Side-chain substitutions in a minibinder designed against YajD

The target is the putative HNH nuclease YajD of Brochothrix thermosphacta: MVMFMINRITIEHNKVVKEKTNEQKRSEYYKSYNKYRNETASEYVKFYKSQKWVNMRAFVMAQNNWICQHCLLNEHVVHADVVDHIVPSRVDWSKRLELTNLQSLCDSCHKVKTLEDKKKYGL

The starting design is a minibinder of 76 residues: MKIVTVFYKGKRVAEVKKDSSSEEFLAALFENIRKNKRRYTFSELREMLKEADKEGVIKDADAAETSEEALKELSK

Here is the predicted structure of the unmutated complex.
Amino acid sequence: MVMFMINRITIEHNKVVKEKTNEQKRSEYYKSYNKYRNETASEYVKFYKSQKWVNMRAFVMAQNNWICQHCLLNEHVVHADVVDHIVPSRVDWSKRLELTNLQSLCDSCHKVKTLEDKKKYGL
Amino acid sequence: MKIVTVFYKGKRVAEVKKDSSSEEFLAALFENIRKNKRRYTFSELREMLKEADKEGVIKDADAAETSEEALKELSK
């Protein structure tokens, strides 16, 4: 009499199409939003590292003799540390390379101007 | 060529060729301000130019007038 083998527990890999959970859908949504935000910040970083900006900064510094333009208004000759956007690039991106929107400032004047911009533009 | 080292109130403020123009002297002053992060008023710069002219460091006989025009142009 031949004894038949009793069924054993078999582990099979079932190929089931998984629906995305609400957590997975939410995660994909936040990942897409963060990518969009990071791309916008990347455009500003790219601009300030760009050869166009480097050249424009050097040109403005040379044109202004490396002197802080705000200190000049008070008859003080002080070296400039930065080229500042009169209208910040965050406020009006289209003016980022306009010479009339660029000024050379020392660090002290730049800090003051930054505070004034926060008040003026609600930053 | 002779290089003149200019001192103002005990500090080196410029190195220029003897008989430089007032414009060349101002450029040397601005280079020193830039390199050493110095700060001077227009009054102090006028004194430096006046002393440089008096000492015969600059060739330009109208150094004071030329220098006033250059300083005024900076403030524009």

The site on the target comprises the loop residues N65, W66 and I67, the helical residue L72, a second loop stretch from E75 to H79, and the strand residue D81. All structures and binding effects described here are computed, and none has been measured.

In the starting design, the binder's Y40 and F42 form backbone-to-backbone hydrogen bonds with target V77 and E75, respectively. Binder residues F30, I33, F42 and L45 gather around target V77, while L74, in the binder's third helix, lies against target N65 and L72. Each round alters the current lead, the best binder so far.

Round 1 substitutes I to A at position 33 and R to K at position 34, both in the first helix. I33 rests on target V77, and R34 on target W66 and H79. The pair sharply lowers predicted affinity, and no reliable binding pose emerges. Both new side chains are smaller, so lost packing is plausible, though their effects cannot be separated.

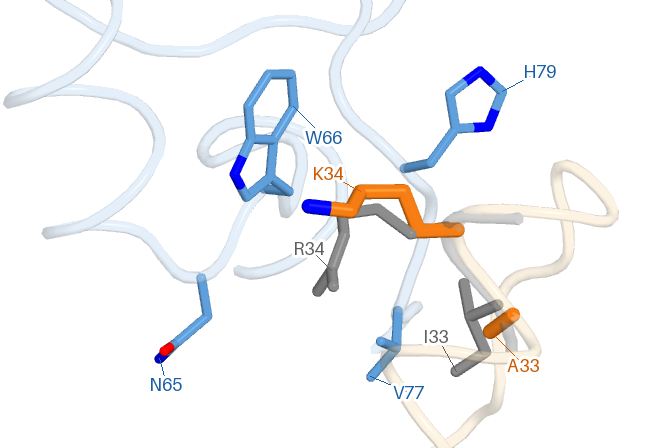
I to A at position 33 and R to K at position 34, laid onto the earlier pose, with old side chains gray, new ones orange, and target N65, W66, V77 and H79 blue. Each close-up shows one of several predicted models, with close polar atoms joined by dashes; the text follows the consensus of the predictions, so the two can differ.

Round 2 substitutes R to S at position 34, facing target W66 and H79, and R to D at position 39, a loop residue lying on target H76 and V78. The variant is predicted to perform worse than the current lead. Its placement is uncertain, perhaps because neither short side chain supplies the packing surface of an arginine.

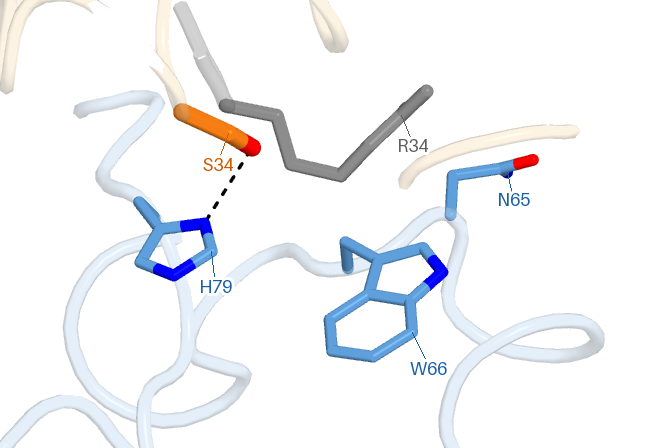
R to S at position 34, near target N65, W66 and H79.

Round 3 substitutes I to V at position 33, where isoleucine touches target V77. The variant is predicted to bind more strongly, and it becomes the current lead. In a shifted pose, V33 meets target V77, V78 and H79, while binder L74 leaves target N65. Trimming the side chain while keeping its branched shape may let the helix settle closer to the target loop.

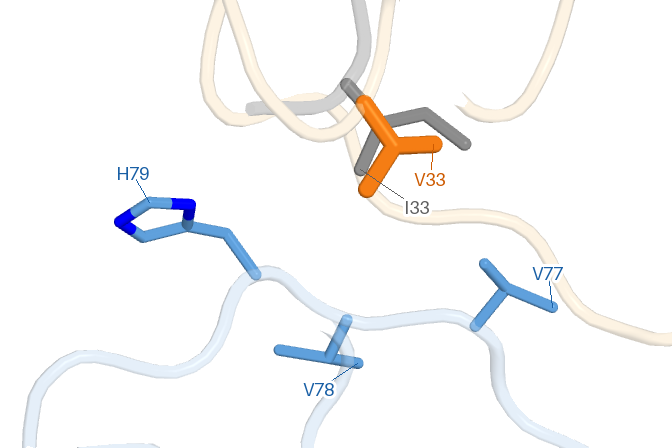
I to V at position 33, beside target V77, V78 and H79.

Round 4 substitutes V to M at position 33 and K to Q at position 37. V33 touches target V77 through H79, and K37, in the following loop, leans on target H79. Together the substitutions severely impair modelled binding, leaving no dependable pose. Methionine may crowd the interface, and glutamine removes a positive charge, so either could be responsible.

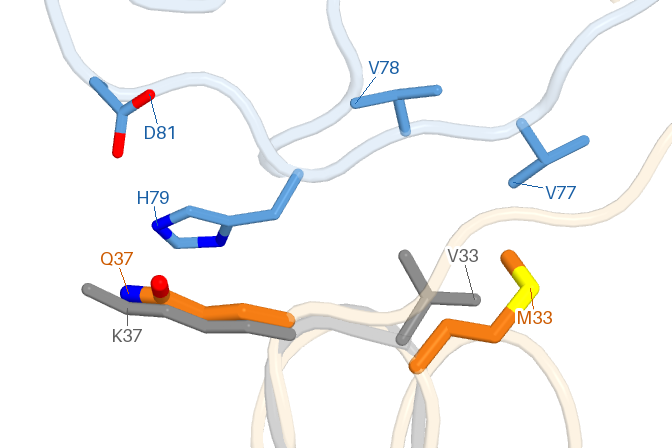
V to M at position 33 and K to Q at position 37, laid onto the earlier pose beside target V77, V78, H79 and D81.

Round 5 substitutes K to V at position 37, where lysine lies against target H79. This greatly lowers predicted affinity, and the binder cannot be placed with confidence. A short, uncharged side chain probably suits neither the reach to that histidine nor the nearby acidic D81 of the target.

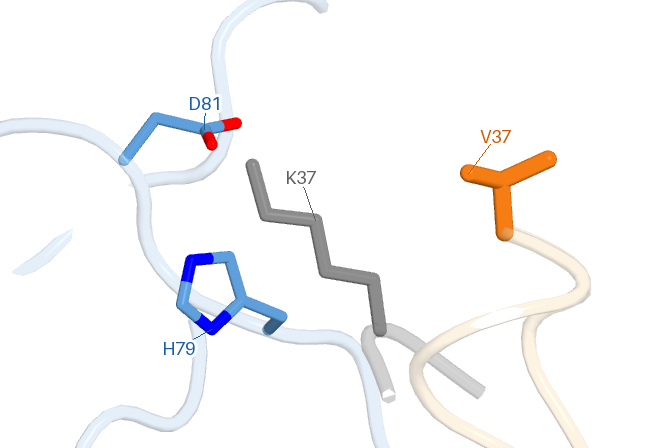
K to V at position 37, laid onto the earlier pose near target H79 and D81.

Round 6 substitutes R to W at position 34, which in the current lead contacts target W66. The variant is predicted to perform far worse, and no convincing complex forms. A rigid indole may not fit where the flexible arginine does.

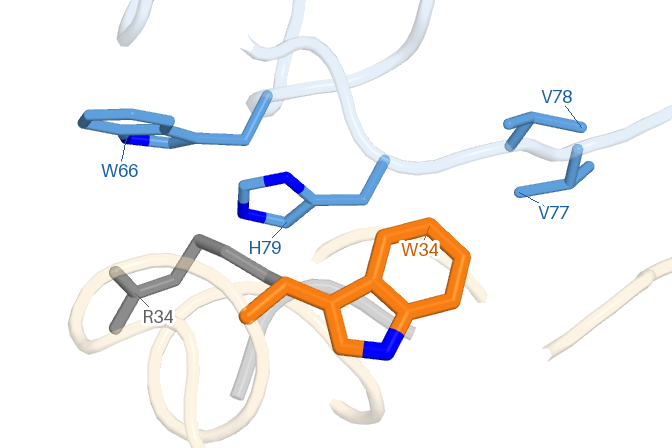
R to W at position 34, with target W66, V77, V78 and H79.

Round 7 substitutes Y to E at position 40, the loop residue whose backbone pairs with target V77. The variant is expected to bind far less strongly, and its pose is unresolved. A backbone bond does not explain this sensitivity, but the tyrosine ring may help hold the binder's loop in shape.

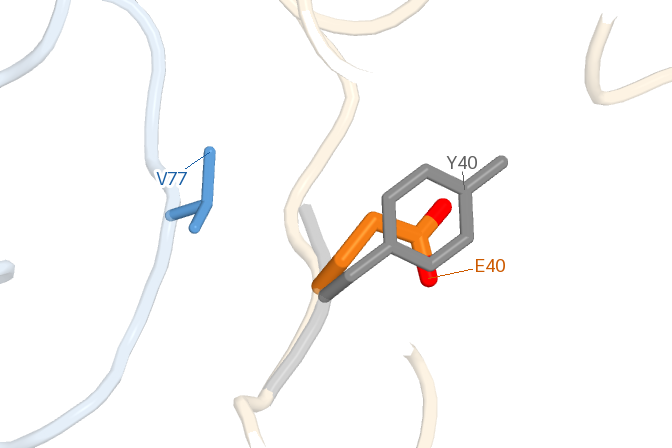
Y to E at position 40, laid onto the earlier pose beside target V77.

Round 8 substitutes F to L at position 30 and K to R at position 37. F30, in the first helix, touches target I67 and V77, and K37 touches target H79. The pair improves predicted binding, and both are carried forward. As the pose shifts, L30 keeps only target I67, and V33 loses target V78. R37 rests on target H79, hydrogen-bonds to it and forms a salt bridge with target D81. These polar contacts look favorable, but this round alone cannot assign the credit.

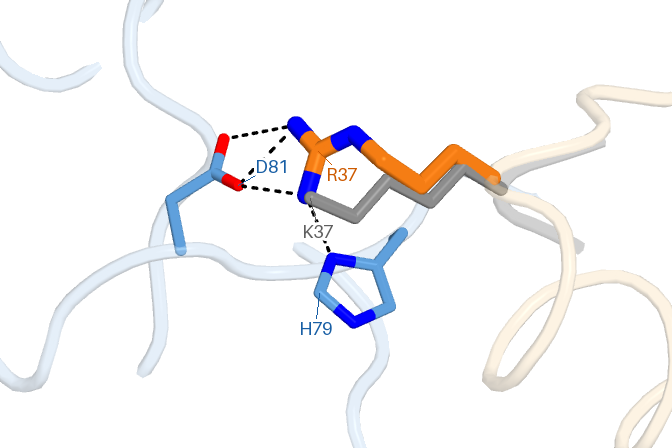
K to R at position 37, with target H79 and D81.

Round 9 substitutes F to Y at position 42 and L to A at position 45, both in the second helix. F42 lies against target L72, E75 and V77, and L45 against the same valine. Predicted affinity falls steeply, with no trustworthy pose. Burying a hydroxyl, opening a cavity, or both could disrupt this hydrophobic cluster.

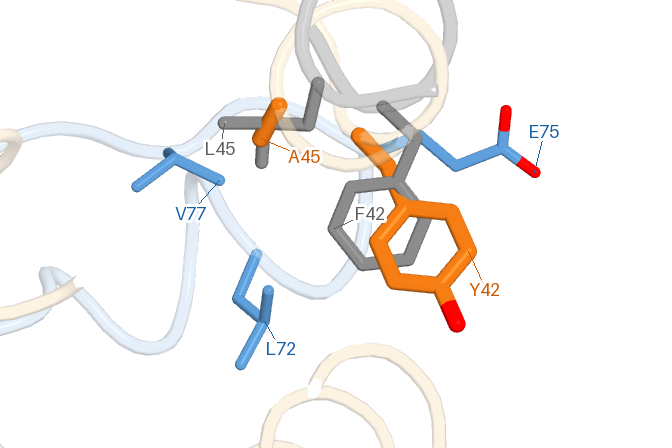
F to Y at position 42 and L to A at position 45, with target L72, E75 and V77.

Round 10 substitutes Y to M at position 40 and F to R at position 42, the residues whose backbones pair with target V77 and E75. The variant is predicted to perform far worse than the current lead and finds no definite placement. A charge in the hydrophobic cluster is a likely cause, although losing the tyrosine may also matter.

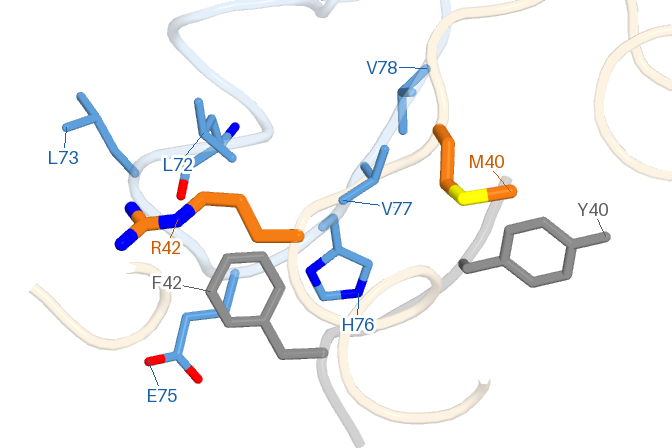
Y to M at position 40 and F to R at position 42, laid onto the earlier pose near target L72, E75, H76 and V77.

Round 11 substitutes R to K at position 37, where arginine engages target H79 and D81. The variant is expected to bind about as strongly, and the current lead keeps R37. Lysine preserves the packing and the salt bridge without the hydrogen bond. That bond therefore seems dispensable, and the gain in round 8 probably owes more to L30.

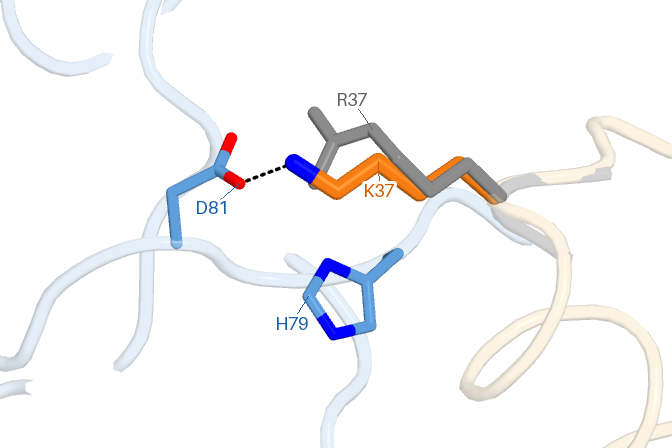
R to K at position 37, with the old binder laid onto the new pose beside target H79 and D81.

Round 12 substitutes L to F at position 49, a second-helix residue with no persistent target contact. The substitution improves computed binding and joins the current lead. F49 also stays off the target, but the pose shifts so that binder L30 gains target N65 and binder L74 gains target I67. The larger ring may act indirectly, by adjusting how the binder's helices pack.

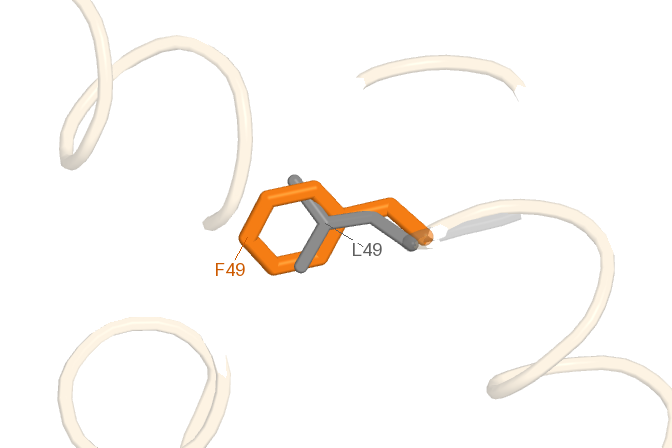
L to F at position 49, with the old binder laid onto the new pose and no target residue nearby.

Round 13 substitutes F to N at position 42, whose ring covers target L72, E75 and V77. This lowers predicted affinity drastically. The binder adopts a different pose in which N42 merely grazes target H76, suggesting that a small polar side chain cannot anchor this patch.

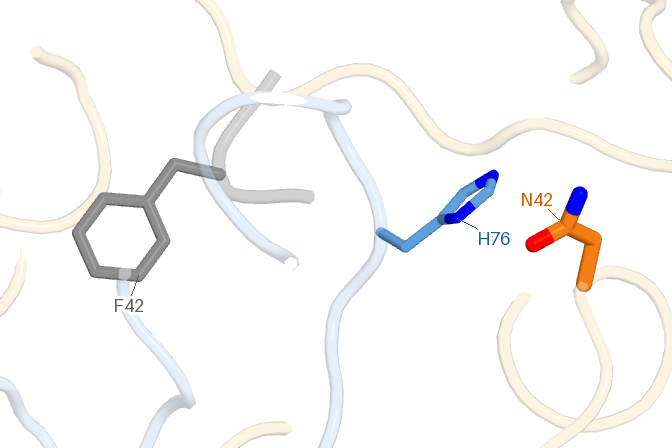
F to N at position 42, with the old binder laid onto the new pose near target H76.

Round 14 substitutes R to D at position 34 and S to H at position 75. R34 lies on target W66 and H79, while S75, in the third helix, brushes target L72. The variant is predicted to perform far worse than the current lead. D34 keeps both neighbors and hydrogen-bonds to target H79, H75 bonds to the backbone of target L73, and the shifted binder loses its L74 contact with target I67. These contacts do not readily explain so large a loss.

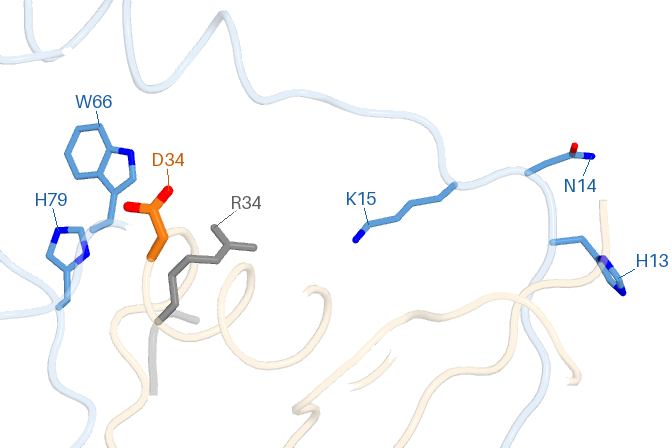
R to D at position 34, with target H13, N14, K15, W66 and H79.

Round 15 substitutes V to S at position 4, a first-strand residue without stable target contact, and R to L at position 37, the partner of target H79 and D81. The variant is predicted to bind much less strongly. Its pose is different, and neither new residue holds onto the target. Losing the long cationic side chain echoes round 5, though serine could also unsettle the fold.

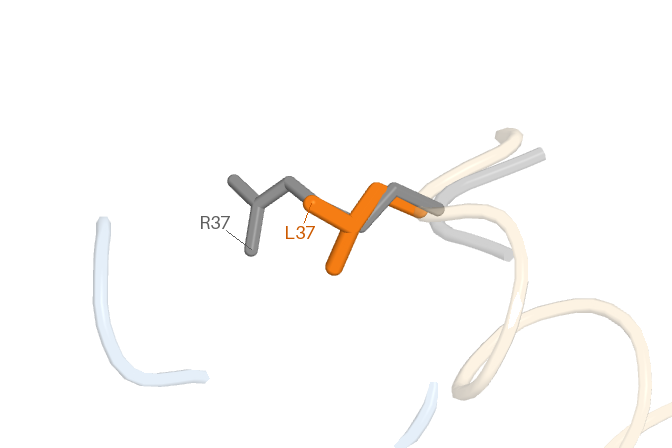
R to L at position 37, with the old binder laid onto the new pose and no target residue in range.

Round 16 substitutes Y to F at position 8, another first-strand residue without lasting target contact. This has essentially no effect on predicted binding and is not retained. The pose shifts, but F8 stays off the target, so the hydroxyl appears unimportant.

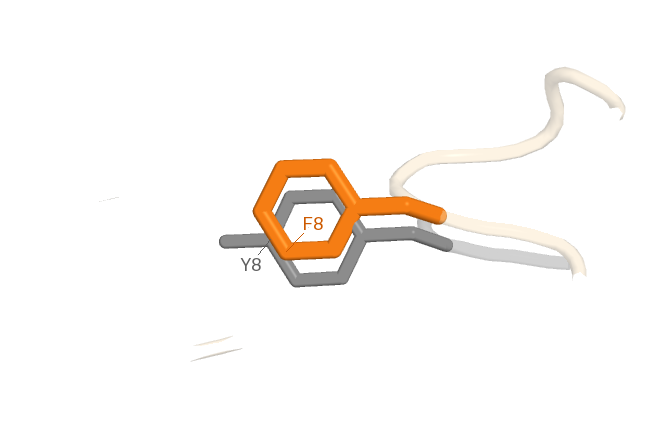
Y to F at position 8, with the old binder laid onto the new pose and no target residue nearby.

Round 17 substitutes M to V at position 1, where the chain end makes no consistent target contact. Predicted affinity is about unchanged, and the current lead stands. Despite a shift in pose, valine finds no partner either, which probably explains the tolerance.

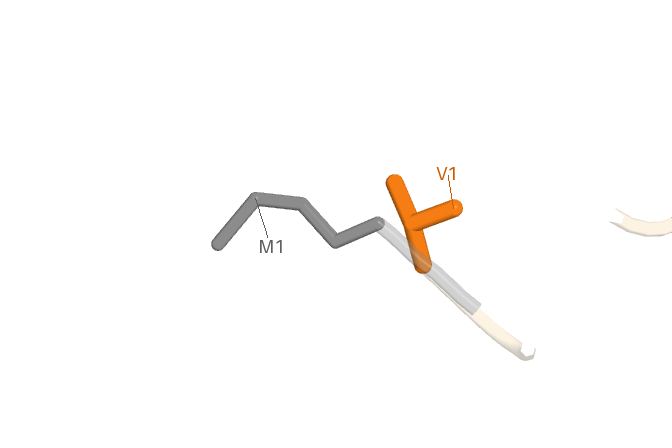
M to V at position 1, with the old binder laid onto the new pose and no target residue in range.

Round 18 substitutes I to A at position 3, in the first strand and likewise without sustained target contact. The variant is predicted to perform on par with the current lead and is set aside. The pose shifts, but A3 gains no regular contact, so bulk here seems to matter little.

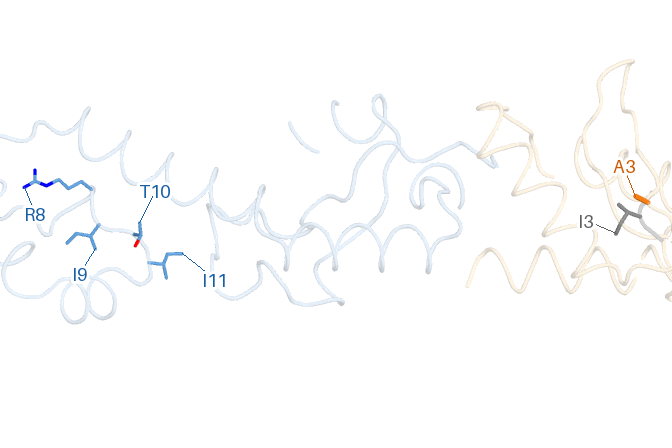
I to A at position 3, with target R8, I9, T10 and I11.

Round 19 substitutes R to P at position 38 and S to K at position 75. The loop residue R38 only skims target V77 and H79, as S75 does target L72. The variant is expected to bind more strongly and becomes the current lead. In a shifted pose, P38 lightly touches target V77, while binder K75 lies along target L72 and forms a salt bridge with target E75. Lysine suits this mix of nonpolar and acidic surface, but proline may also help by stiffening the loop, and neither is tested alone.

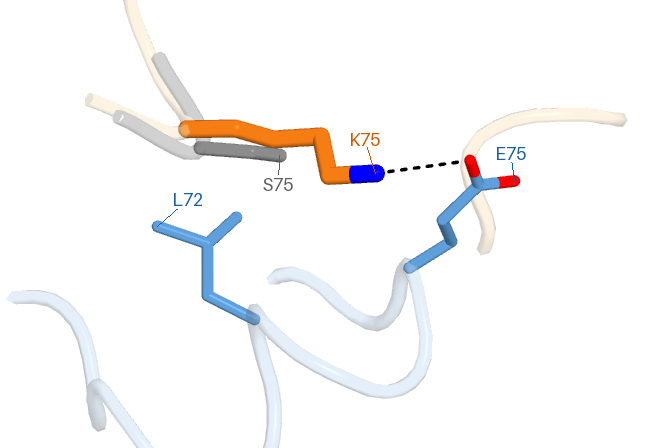
S to K at position 75, with target L72 and E75.

The best design overall carries L30, V33, R37, P38, F49 and K75, has a confidently modelled interface, and is predicted to bind far better than the start: MKIVTVFYKGKRVAEVKKDSSSEEFLAALLENVRKNRPRYTFSELREMFKEADKEGVIKDADAAETSEEALKELKK

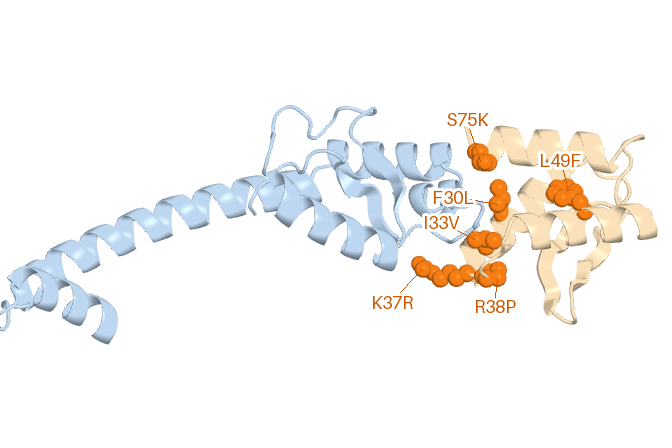
The final complex, with the target pale blue, the binder pale orange and side chains that differ from the start as orange spheres.

The predictions favor a binder that pairs its backbone at positions 40 and 42 with target V77 and E75, and surrounds that valine with hydrophobic side chains: phenylalanine at 42, valine at 33 and probably leucine at 45. Leucines at 30 and 74 cover target I67, apparently helped indirectly by phenylalanine at 49. Tyrosine is best kept at 40, even though its contact is through the backbone.

Around this center, the predictions favor long, positively charged side chains: arginine at 34 against target W66, arginine or lysine at 37 beside target H79 and D81, and lysine at 75 facing target E75, a choice supported only together with proline at 38. They disfavor polar or charged residues at 42, glutamate at 40, uncharged residues at 37 and every replacement tried at 34, although several of these are seen only in pairs. Positions 1, 3 and 8 tolerate the substitutions tried but offer no predicted gain.